The target is a cyclic diguanosine monophosphate-binding protein from Gammaproteobacteria.

Target sequence: MSEHRHFTRIEFDADTRISQGEDVWSVELIDISLNGVLFKQPENWLINPGKALFVNIHLSDQNIIKMECQLVHTTEEEVGCQCKHIDLDSITLLKRLVELNVGSEEMLERELSALIQ

Starting nanobody, numbered sequentially along the chain: EVQLVESGGGLVQPGGSLTLSCAASGSTFGINDMAWYRQAPGKKRELVAGIGSNGRALYMDSVKGRFTISRDNAKNSVYLQMNSLRAEDTAVYYCAAVKGMLFLPNEEYDYWGQGTLVTVSS

Predicted starting complex, target first:
């Protein structure tokens, strides 16, 4: 029996840029979790859905969450991406962001363990 | 190619301390995350601590408060300060590095050292 995994989603507005190869889009972020991001589909959204999307979320000049994501769904209005790779600086920032919004280190550690599995 | 060389392992009493060092050489441009792993006899290799290029660190629960990872980007080196050592810390410790993004919990790091033995025994 497989267990359903649930990741806390945080509605969050930050300067968010998506890239694929040489193409870059500034997007309106809808929410973020340890497992991925949801954003509004930008203008001129012409991507190769089989290639990775690189997501850069600028919390400040010095604090950027960087994710390598795979497209998992798209509608006329929204794009959902699953995080496939994230570096240590970024996961530490994202972990902190989630922790501040849920207020529970125990819940955050449970979510992180589920992501690792 | 990147070469990683660990040093600082040895025999230490329970409660003692050791500092491990790992120096990267070769084509080191673009190294991102660095980490320490360990492998005890008969066990799978496991993450001990990792550190990003901006110095943010992550630790396994069993070493939090006892071990400190640090890095010197100018020297392409990473260090593990191990305090309050216990018998269960006995293992071969490996340095690892990656030039991309890779989530920590697996052994998909691009580069690995040969390991340095730490033995904690009374």
């Amino acid at each position: 029996m497989s267990e359903h995994r649930h990741f806390t989603r945080i509605e969050f507005d930050a300067d968010t840029r998506i890239s694929q190869g040489e193409d870059v889009w500034s997007v309106e972020l809808i929410d973020i979790s340890l497992n991925g991001v949801l954003f509004k589909q930008p203008e001129n959204w012409l991507i190769n859905p089989g290639k990775a999307l690189f997501v850069n979320i600028h919390l400040s000049d010095q604090n950027i969450i960087k994710m390598e994501c795979q497209l998992v769904h798209t509608t006329e209005e929204e794009v959902g991406c699953q995080c496939k790779h994230i570096d240590l600086d970024s996961i530490t920032l994202l972990k902190r962001l989630v922790e501040l919004n849920v207020g529970s280190e125990e819940m955050l550690e449970r979510e992180l363990s589920a992501l690792i599995q | 190619e990147v070469q990683l060389v660990e040093s600082g392992g040895g025999l230490v009493q329970p409660g003692g301390s050791l500092t491990l060092s790992c120096a990267a050489s070769g084509s080191t441009f673009g190294i991102n995350d660095m980490a320490w792993y360990r492998q005890a006899p008969g066990k799978k290799r496991e993450l001990v601590a990792g550190i990003g290029s901006n110095g943010r660190a992550l630790y396994m629960d069993s070493v939090k408060g006892r071990f400190t990872i640090s890095r010197d980007n100018a020297k392409n080196s990473v260090y593990l300060q191990m305090n309050s050592l216990r018998a269960e810390d006995t293992a071969v410790y490996y340095c690892a590095a990656v030039k991309g993004m890779l989530f920590l919990p697996n052994e998909e790091y691009d580069y690995w050292g040969q390991g340095t033995l730490v033995t904690v025994s009374s």

All structures and binding outcomes here are computed predictions, not measurements.

## Mutant 1

Phe103 to Arg and Glu107 to Phe, both in CDR3, were predicted to strengthen binding greatly. Phe103 had lain against target Ile86 and Ile91, whereas Arg103 rested on target His85. Glu107 had lacked a steady partner, but Phe107 reached target Leu88 and Ile116, a hydrophobic surface suited to an aromatic ring. The pose shifted, bringing binder Met60, Leu102 and Leu104 against target Ile116, Leu88 and Cys83, respectively. The broader nonpolar contact probably helped, though neither mutation was tested alone. This became the working design.

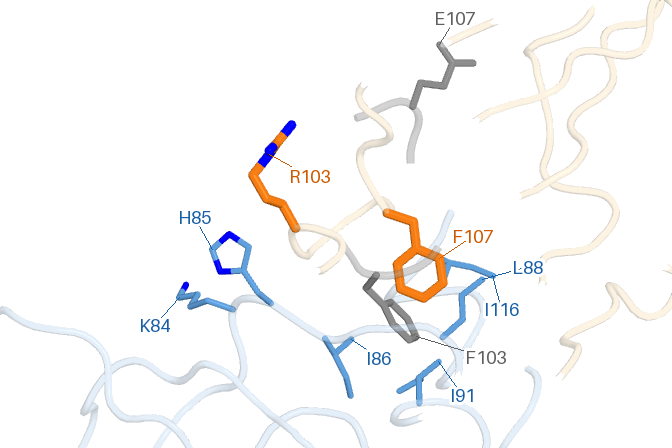
Phe103 to Arg and Glu107 to Phe near target His85, Leu88 and Ile116, with old side chains gray, new ones orange and target residues blue. These views use one predicted model apiece and draw its polar contacts as dashes; the text follows the consensus of the predictions, so the two can differ.

## Mutant 2

With Met101 to Arg and Arg103 to Phe, predicted affinity was far lower than for the working design. In CDR3, Met101 had contacted target Lys66, His85 and Ile86, with Arg103 sharing that histidine. The mutant could not be placed reliably, leaving the cause unclear, and was set aside.

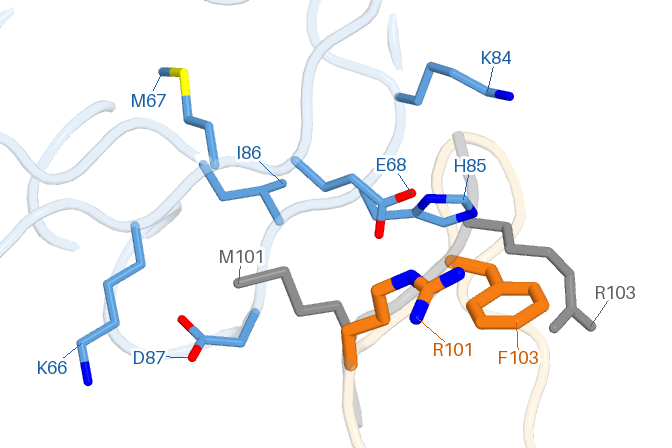
Met101 to Arg and Arg103 to Phe near target Lys66, His85 and Ile86.

## Mutant 3

Ile51 to Phe and Leu58 to Asn in CDR2, with Tyr109 to Val in CDR3, were predicted to be strongly deleterious. Ile51 and Tyr109 had only grazed target Leu88, while Leu58 had leaned on target Leu112. A polar asparagine would plausibly spoil that leucine pairing, but no dependable pose emerged to show it.

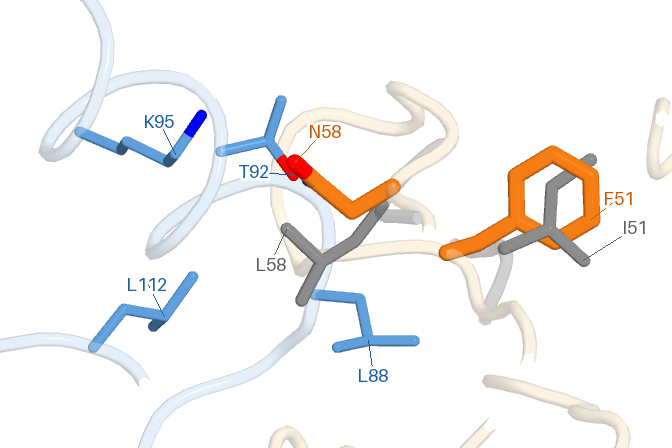
Leu58 to Asn and Ile51 to Phe, overlaid on the earlier pose near target Leu88 and Leu112.

## Mutant 4

Leu102 to His, Arg103 to Tyr and Leu104 to Glu gave a CDR3 mutant far inferior by the score. Leu102 and Leu104 had formed main-chain hydrogen bonds with target Ile86 and Lys84, and had contacted target Leu88 and Cys83. In the shifted pose, His102 hardly reached the target and Glu104 had no stable contact, although Tyr103 took over the bond to target Ile86. Polar side chains seem poorly suited to these two leucine sites.

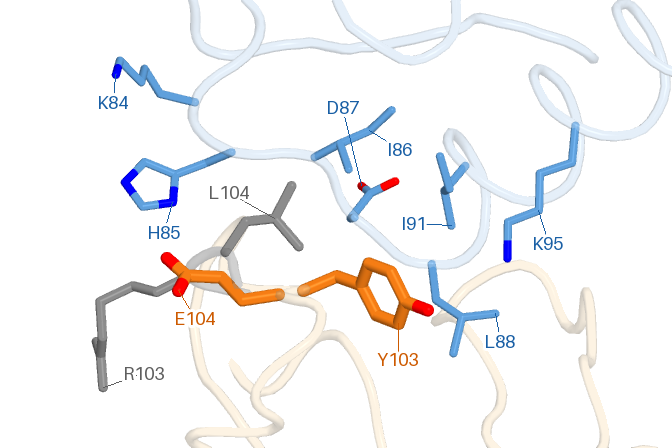
Arg103 to Tyr and Leu104 to Glu in the new pose, near target Lys84, Ile86 and Ile91.

## Mutant 5

Gly52 to Arg and Arg56 to His, in CDR2, were predicted to diminish binding sharply. Arg56 had made a salt bridge with target Asp89, hydrogen-bonded to target Asn63 and lain along target Thr92 and Leu93. The shorter, mostly uncharged histidine could hardly do all this, and arginine may not fit where Gly52 skimmed target Leu88 and Asp89. The mutant's pose was too uncertain to check either idea.

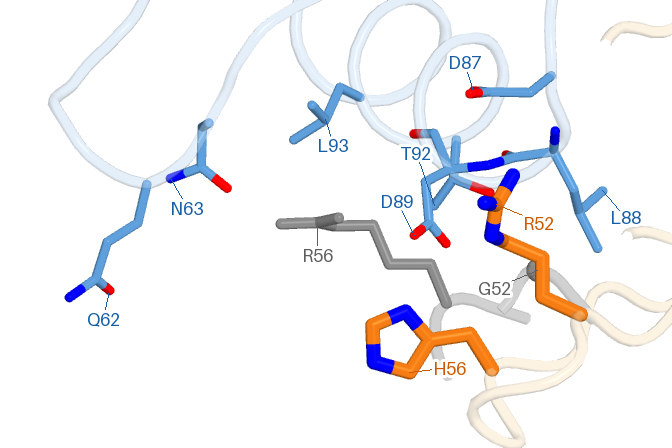
Arg56 to His and Gly52 to Arg near target Asn63, Asp89 and Thr92.

## Mutant 6

Asp33 to Leu in CDR1 and Ser53 to Gly in CDR2 were predicted to weaken binding greatly. Asp33 had hydrogen-bonded to the backbone of target Leu88, and the Ser53 backbone to target Asp89. No trustworthy complex was modelled, but leucine's side chain cannot accept a hydrogen bond, which may explain part of the loss.

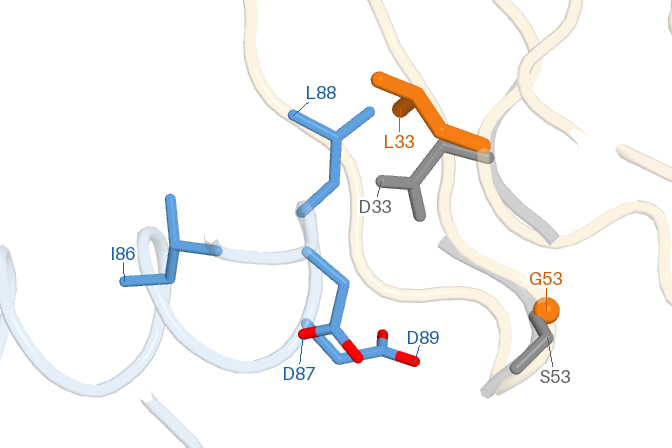
Asp33 to Leu and Ser53 to Gly, overlaid on the earlier pose near target Leu88 and Asp89.

## Mutant 7

Predicted affinity was much lower with Asn32 to Ser, Asn54 to Arg and Met101 to Arg, one in each CDR. Ser32 gave up a marginal contact with target Asp87. Arg54 kept a backbone bond to target Asp89 and added salt bridges to both aspartates, while Arg101 paired with target Glu68. Meanwhile, binder Asp33 neared the like-charged target Asp89, and binder Met60 left target Ile116. These mixed changes do not readily explain so large a drop.

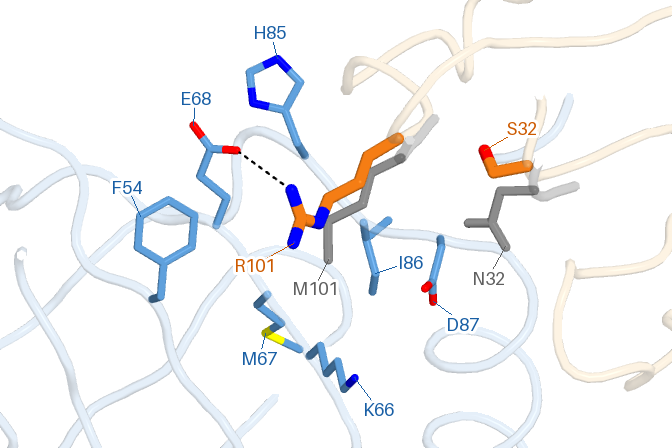
Met101 to Arg and Asn32 to Ser near target Glu68, His85 and Asp87.

## Mutant 8

Asp33 to Glu in CDR1 and Gly55 to Ile in CDR2 were predicted to be highly deleterious. Glu33 kept the bond to target Leu88 but carried its charge close to target Asp87. Ile55 found no steady partner, and binder Ser53, Asn54 and Arg56 all lost their backbone hydrogen bonds to target Asp89. Gly55, itself scarcely in contact, may allow the turn that aims those bonds.

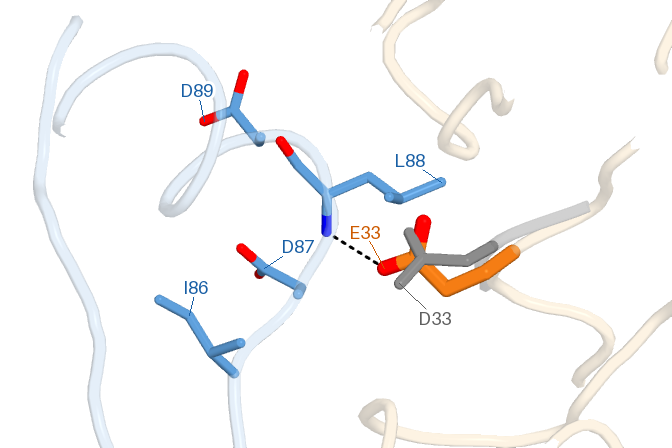
Asp33 to Glu near target Asp87, Leu88 and Asp89.

## Mutant 9

The mutant carrying Gly52 to Ser and Leu104 to Glu was far inferior by the score. Its placement was unresolved. Even serine might crowd CDR2 beside target Asp89, and glutamate again introduced a charge where Leu104 had nestled against target Cys83, Lys84 and Ile86.

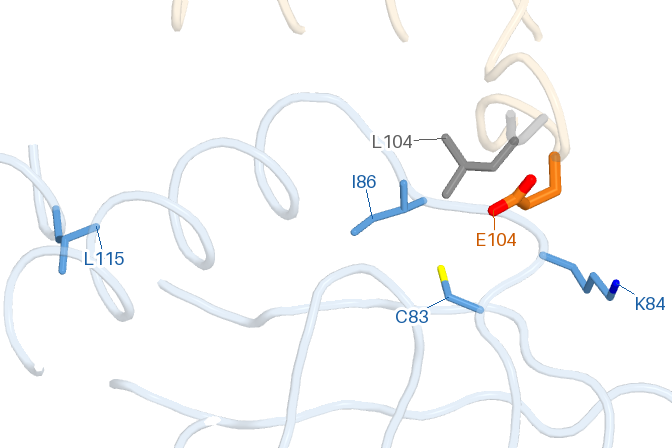
Leu104 to Glu near target Cys83, Lys84 and Ile86.

## Mutant 10

Asn54 to His in CDR2 and Tyr109 to Trp in CDR3 were predicted to boost binding. Like asparagine, His54 hydrogen-bonded to target Asp89 through both backbone and side chain. Trp109, like tyrosine, only brushed target Leu88, and binder Leu104 lost its contact with target Cys83. The contacts do not account for the gain. Both mutations entered the working design.

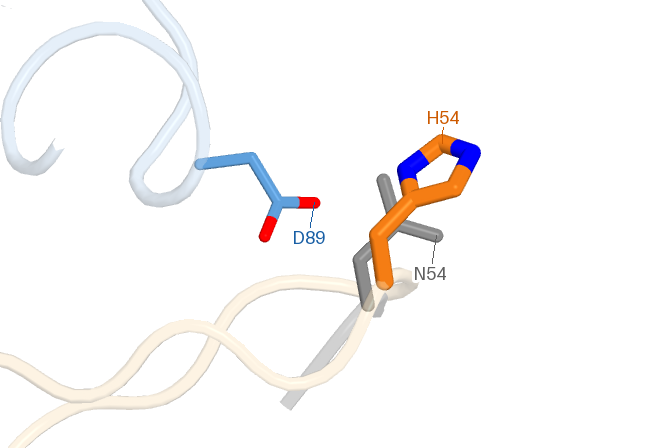
Asn54 to His beside target Asp89.

## Mutant 11

Gly52 to Asp, Met101 to Leu and Pro105 to Leu were predicted to weaken binding severely relative to the updated working design. In CDR3, Met101 had lain on target Lys66, His85 and Ile86, and Pro105 had just reached target Leu115. In CDR2, Asp52 would put an acid near target Asp89. Repulsion or crowding there is plausible, but without a credible pose it remains a guess.

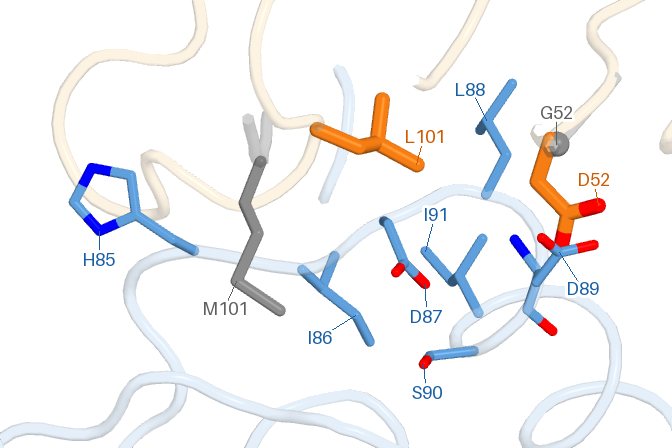
Met101 to Leu and Gly52 to Asp, overlaid on the earlier pose near target His85, Ile86 and Asp89.

## Mutant 12

Gly30 to Ser in CDR1, with Met101 to Arg and Asn106 to Gly in CDR3, was predicted to be beneficial. Arg101 stayed on target His85 and Ile86, exchanged target Lys66 for Phe54, and formed a salt bridge with target Glu68. Gly106 kept the main-chain bond to target Leu115 without asparagine's contact with target Gln117, and position 30 remained unengaged. Binder Leu47 met target Ile116 and binder Leu104 regained target Cys83, although binder Lys64 lost its salt bridge to target Glu109 and binder Asp33 approached target Asp89.

The new salt bridge may have helped, but mutants 2 and 7 also carried Arg101, so the accompanying mutations appear to matter. All three mutations were carried forward.

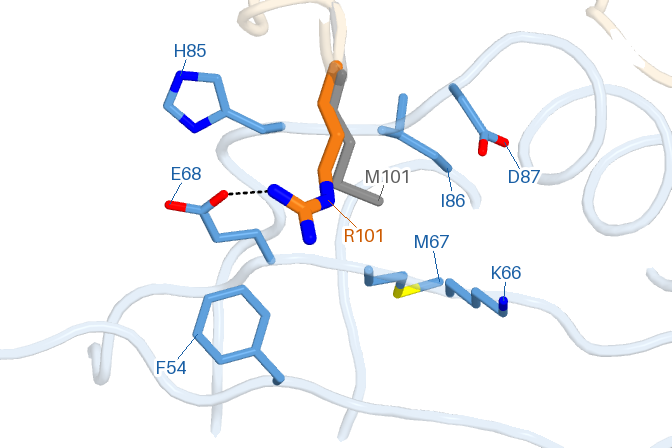
Met101 to Arg near target Phe54, Glu68 and His85.

## Mutant 13

Against this working design, Arg101 to Asp and Leu102 to Tyr gave far lower predicted affinity. Aspartate would face target Glu68 with a like charge instead of a complementary one, and tyrosine may be too bulky where Leu102 met target Leu88. Both are inferences, since no convincing pose was found.

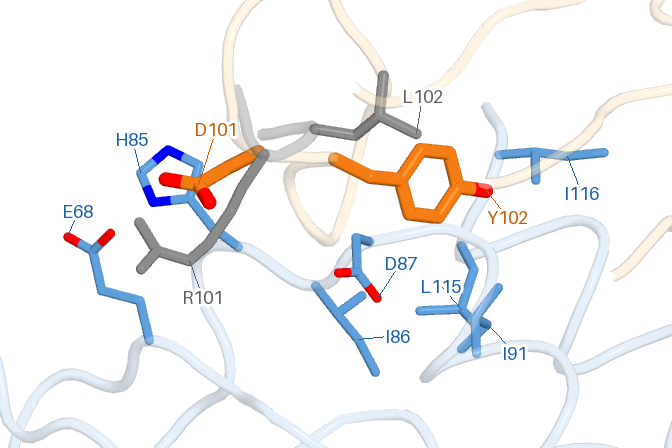
Leu102 to Tyr and Arg101 to Asp near target Glu68, His85 and Ile86.

## Mutant 14

Arg101 to His and Pro105 to Tyr were predicted to diminish binding greatly. His101 held none of arginine's contacts, including the salt bridge to target Glu68. Tyr105 sat more fully on target Leu115 than proline had, and binder Lys64 paired again with target Glu109, but binder Phe107 lost target Ile91. The losses apparently outweighed the gains, and removing proline may also have loosened CDR3.

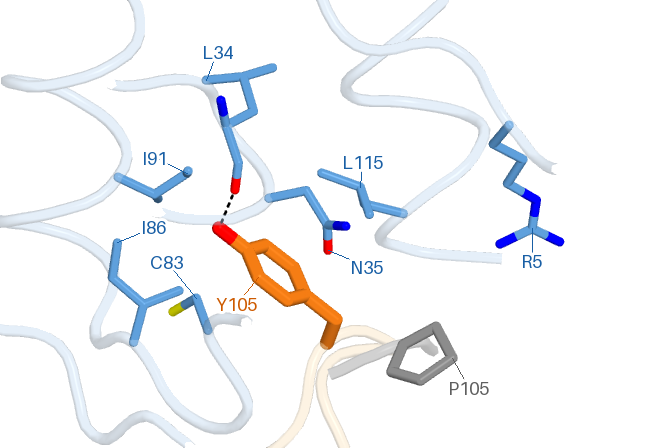
Pro105 to Tyr near target Cys83, Ile91 and Leu115.

## Mutant 15

Asp33 to Tyr and Leu58 to Asn were together predicted to be strongly deleterious. Tyrosine would force a large ring into Asp33's place against target Asp87 and Leu88, while asparagine would offer less nonpolar surface than Leu58 had to target Lys95 and Leu112. The binding mode was uncertain, and either mutation could be responsible.

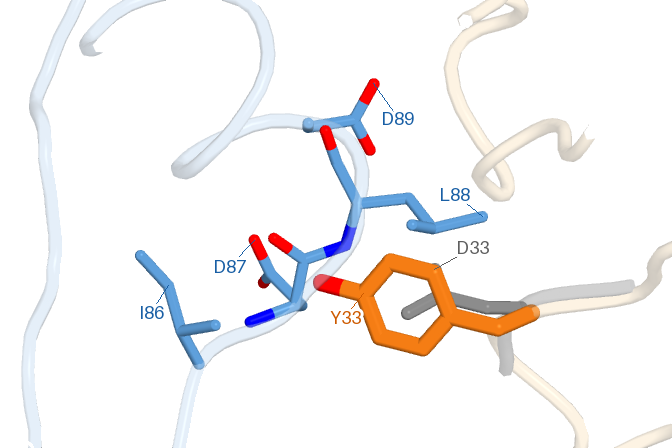
Asp33 to Tyr, overlaid on the earlier pose near target Asp87 and Leu88.

## Mutant 16

Ile51 to Gly, Arg56 to Trp and Leu58 to Ile, all in CDR2, produced a mutant much inferior by the score. No reliable pose was obtained. Tryptophan cannot replace Arg56's salt bridge to target Asp89, a likely cost. Glycine may also have destabilized the base of the loop, and isoleucine may fit differently against target Leu112.

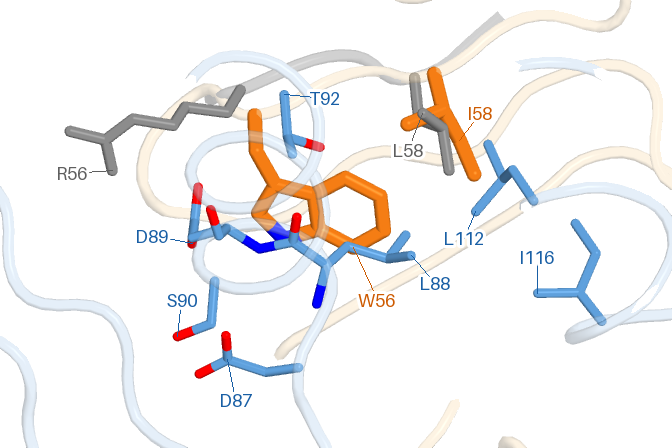
Arg56 to Trp and Leu58 to Ile, overlaid on the earlier pose near target Asp89, Thr92 and Leu112.

## Mutant 17

Arg103 to Gln, Gly106 to Leu and Phe107 to Tyr were predicted to weaken binding sharply. Arg103 had rested on target His85, Gly106 had bonded to the backbone of target Leu115, and Phe107 had sat among target Leu88, Ile91 and Ile116. Burying a hydroxyl in that cluster could be costly, though the mutant could not be positioned well enough to tell.

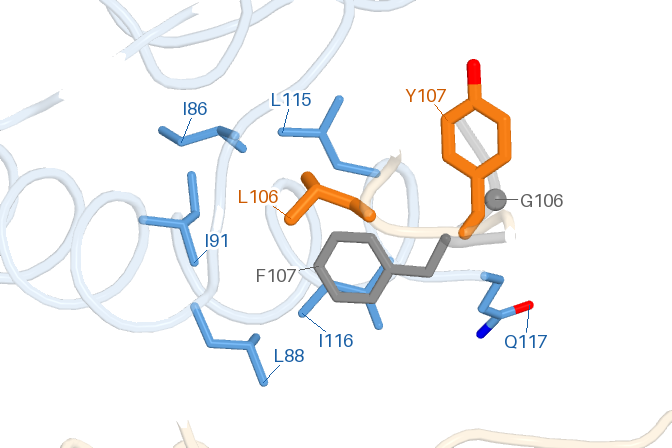
Phe107 to Tyr and Gly106 to Leu near target Leu88, Ile91, Leu115 and Ile116.

## What the predictions favor

Mutant 12 was the best overall, far superior to the start by the score. It combined Gly30 to Ser, Asn54 to His, Met101 to Arg, Phe103 to Arg, Asn106 to Gly, Glu107 to Phe and Tyr109 to Trp.

Final sequence: EVQLVESGGGLVQPGGSLTLSCAASGSTFSINDMAWYRQAPGKKRELVAGIGSHGRALYMDSVKGRFTISRDNAKNSVYLQMNSLRAEDTAVYYCAAVKGRLRLPGFEWDYWGQGTLVTVSS

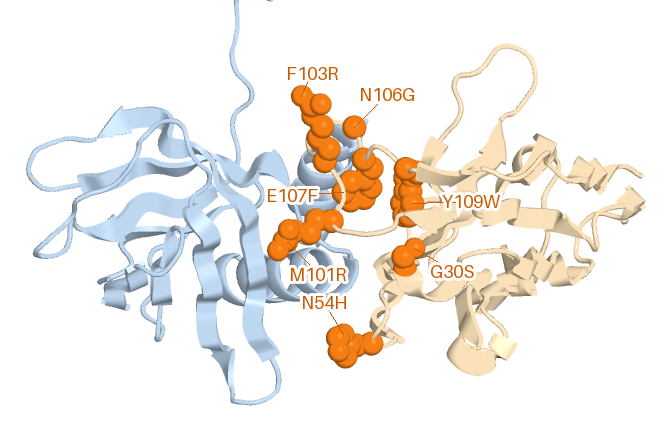
The final complex, with the target pale blue, the binder pale orange and side chains that differ from the start as orange spheres.

Because mutations always came in groups, preferences at single positions are inferred. In CDR3, the predictions favor Phe107 on the hydrophobic patch of target Leu88, Ile91 and Ile116, and leucines at 102 and 104, whose backbones pair with target Ile86 and Lys84. They also favor a long, positive side chain at binder position 101 reaching target Glu68, with Arg103 against target His85.

Around target Asp89, they favor a CDR2 that keeps its backbone hydrogen bonds, with glycines at 52 and 55, a hydrogen-bonding histidine or asparagine at 54, and arginine at 56. Binder Asp33 should keep its bond to the backbone of target Leu88, and binder Leu58 its contact with target Leu112.

The predictions disfavor larger residues at binder positions 33 and 52, polar replacements for the interface leucines or Phe107, and an acid facing target Glu68. Added salt bridges did not by themselves ensure higher predicted affinity.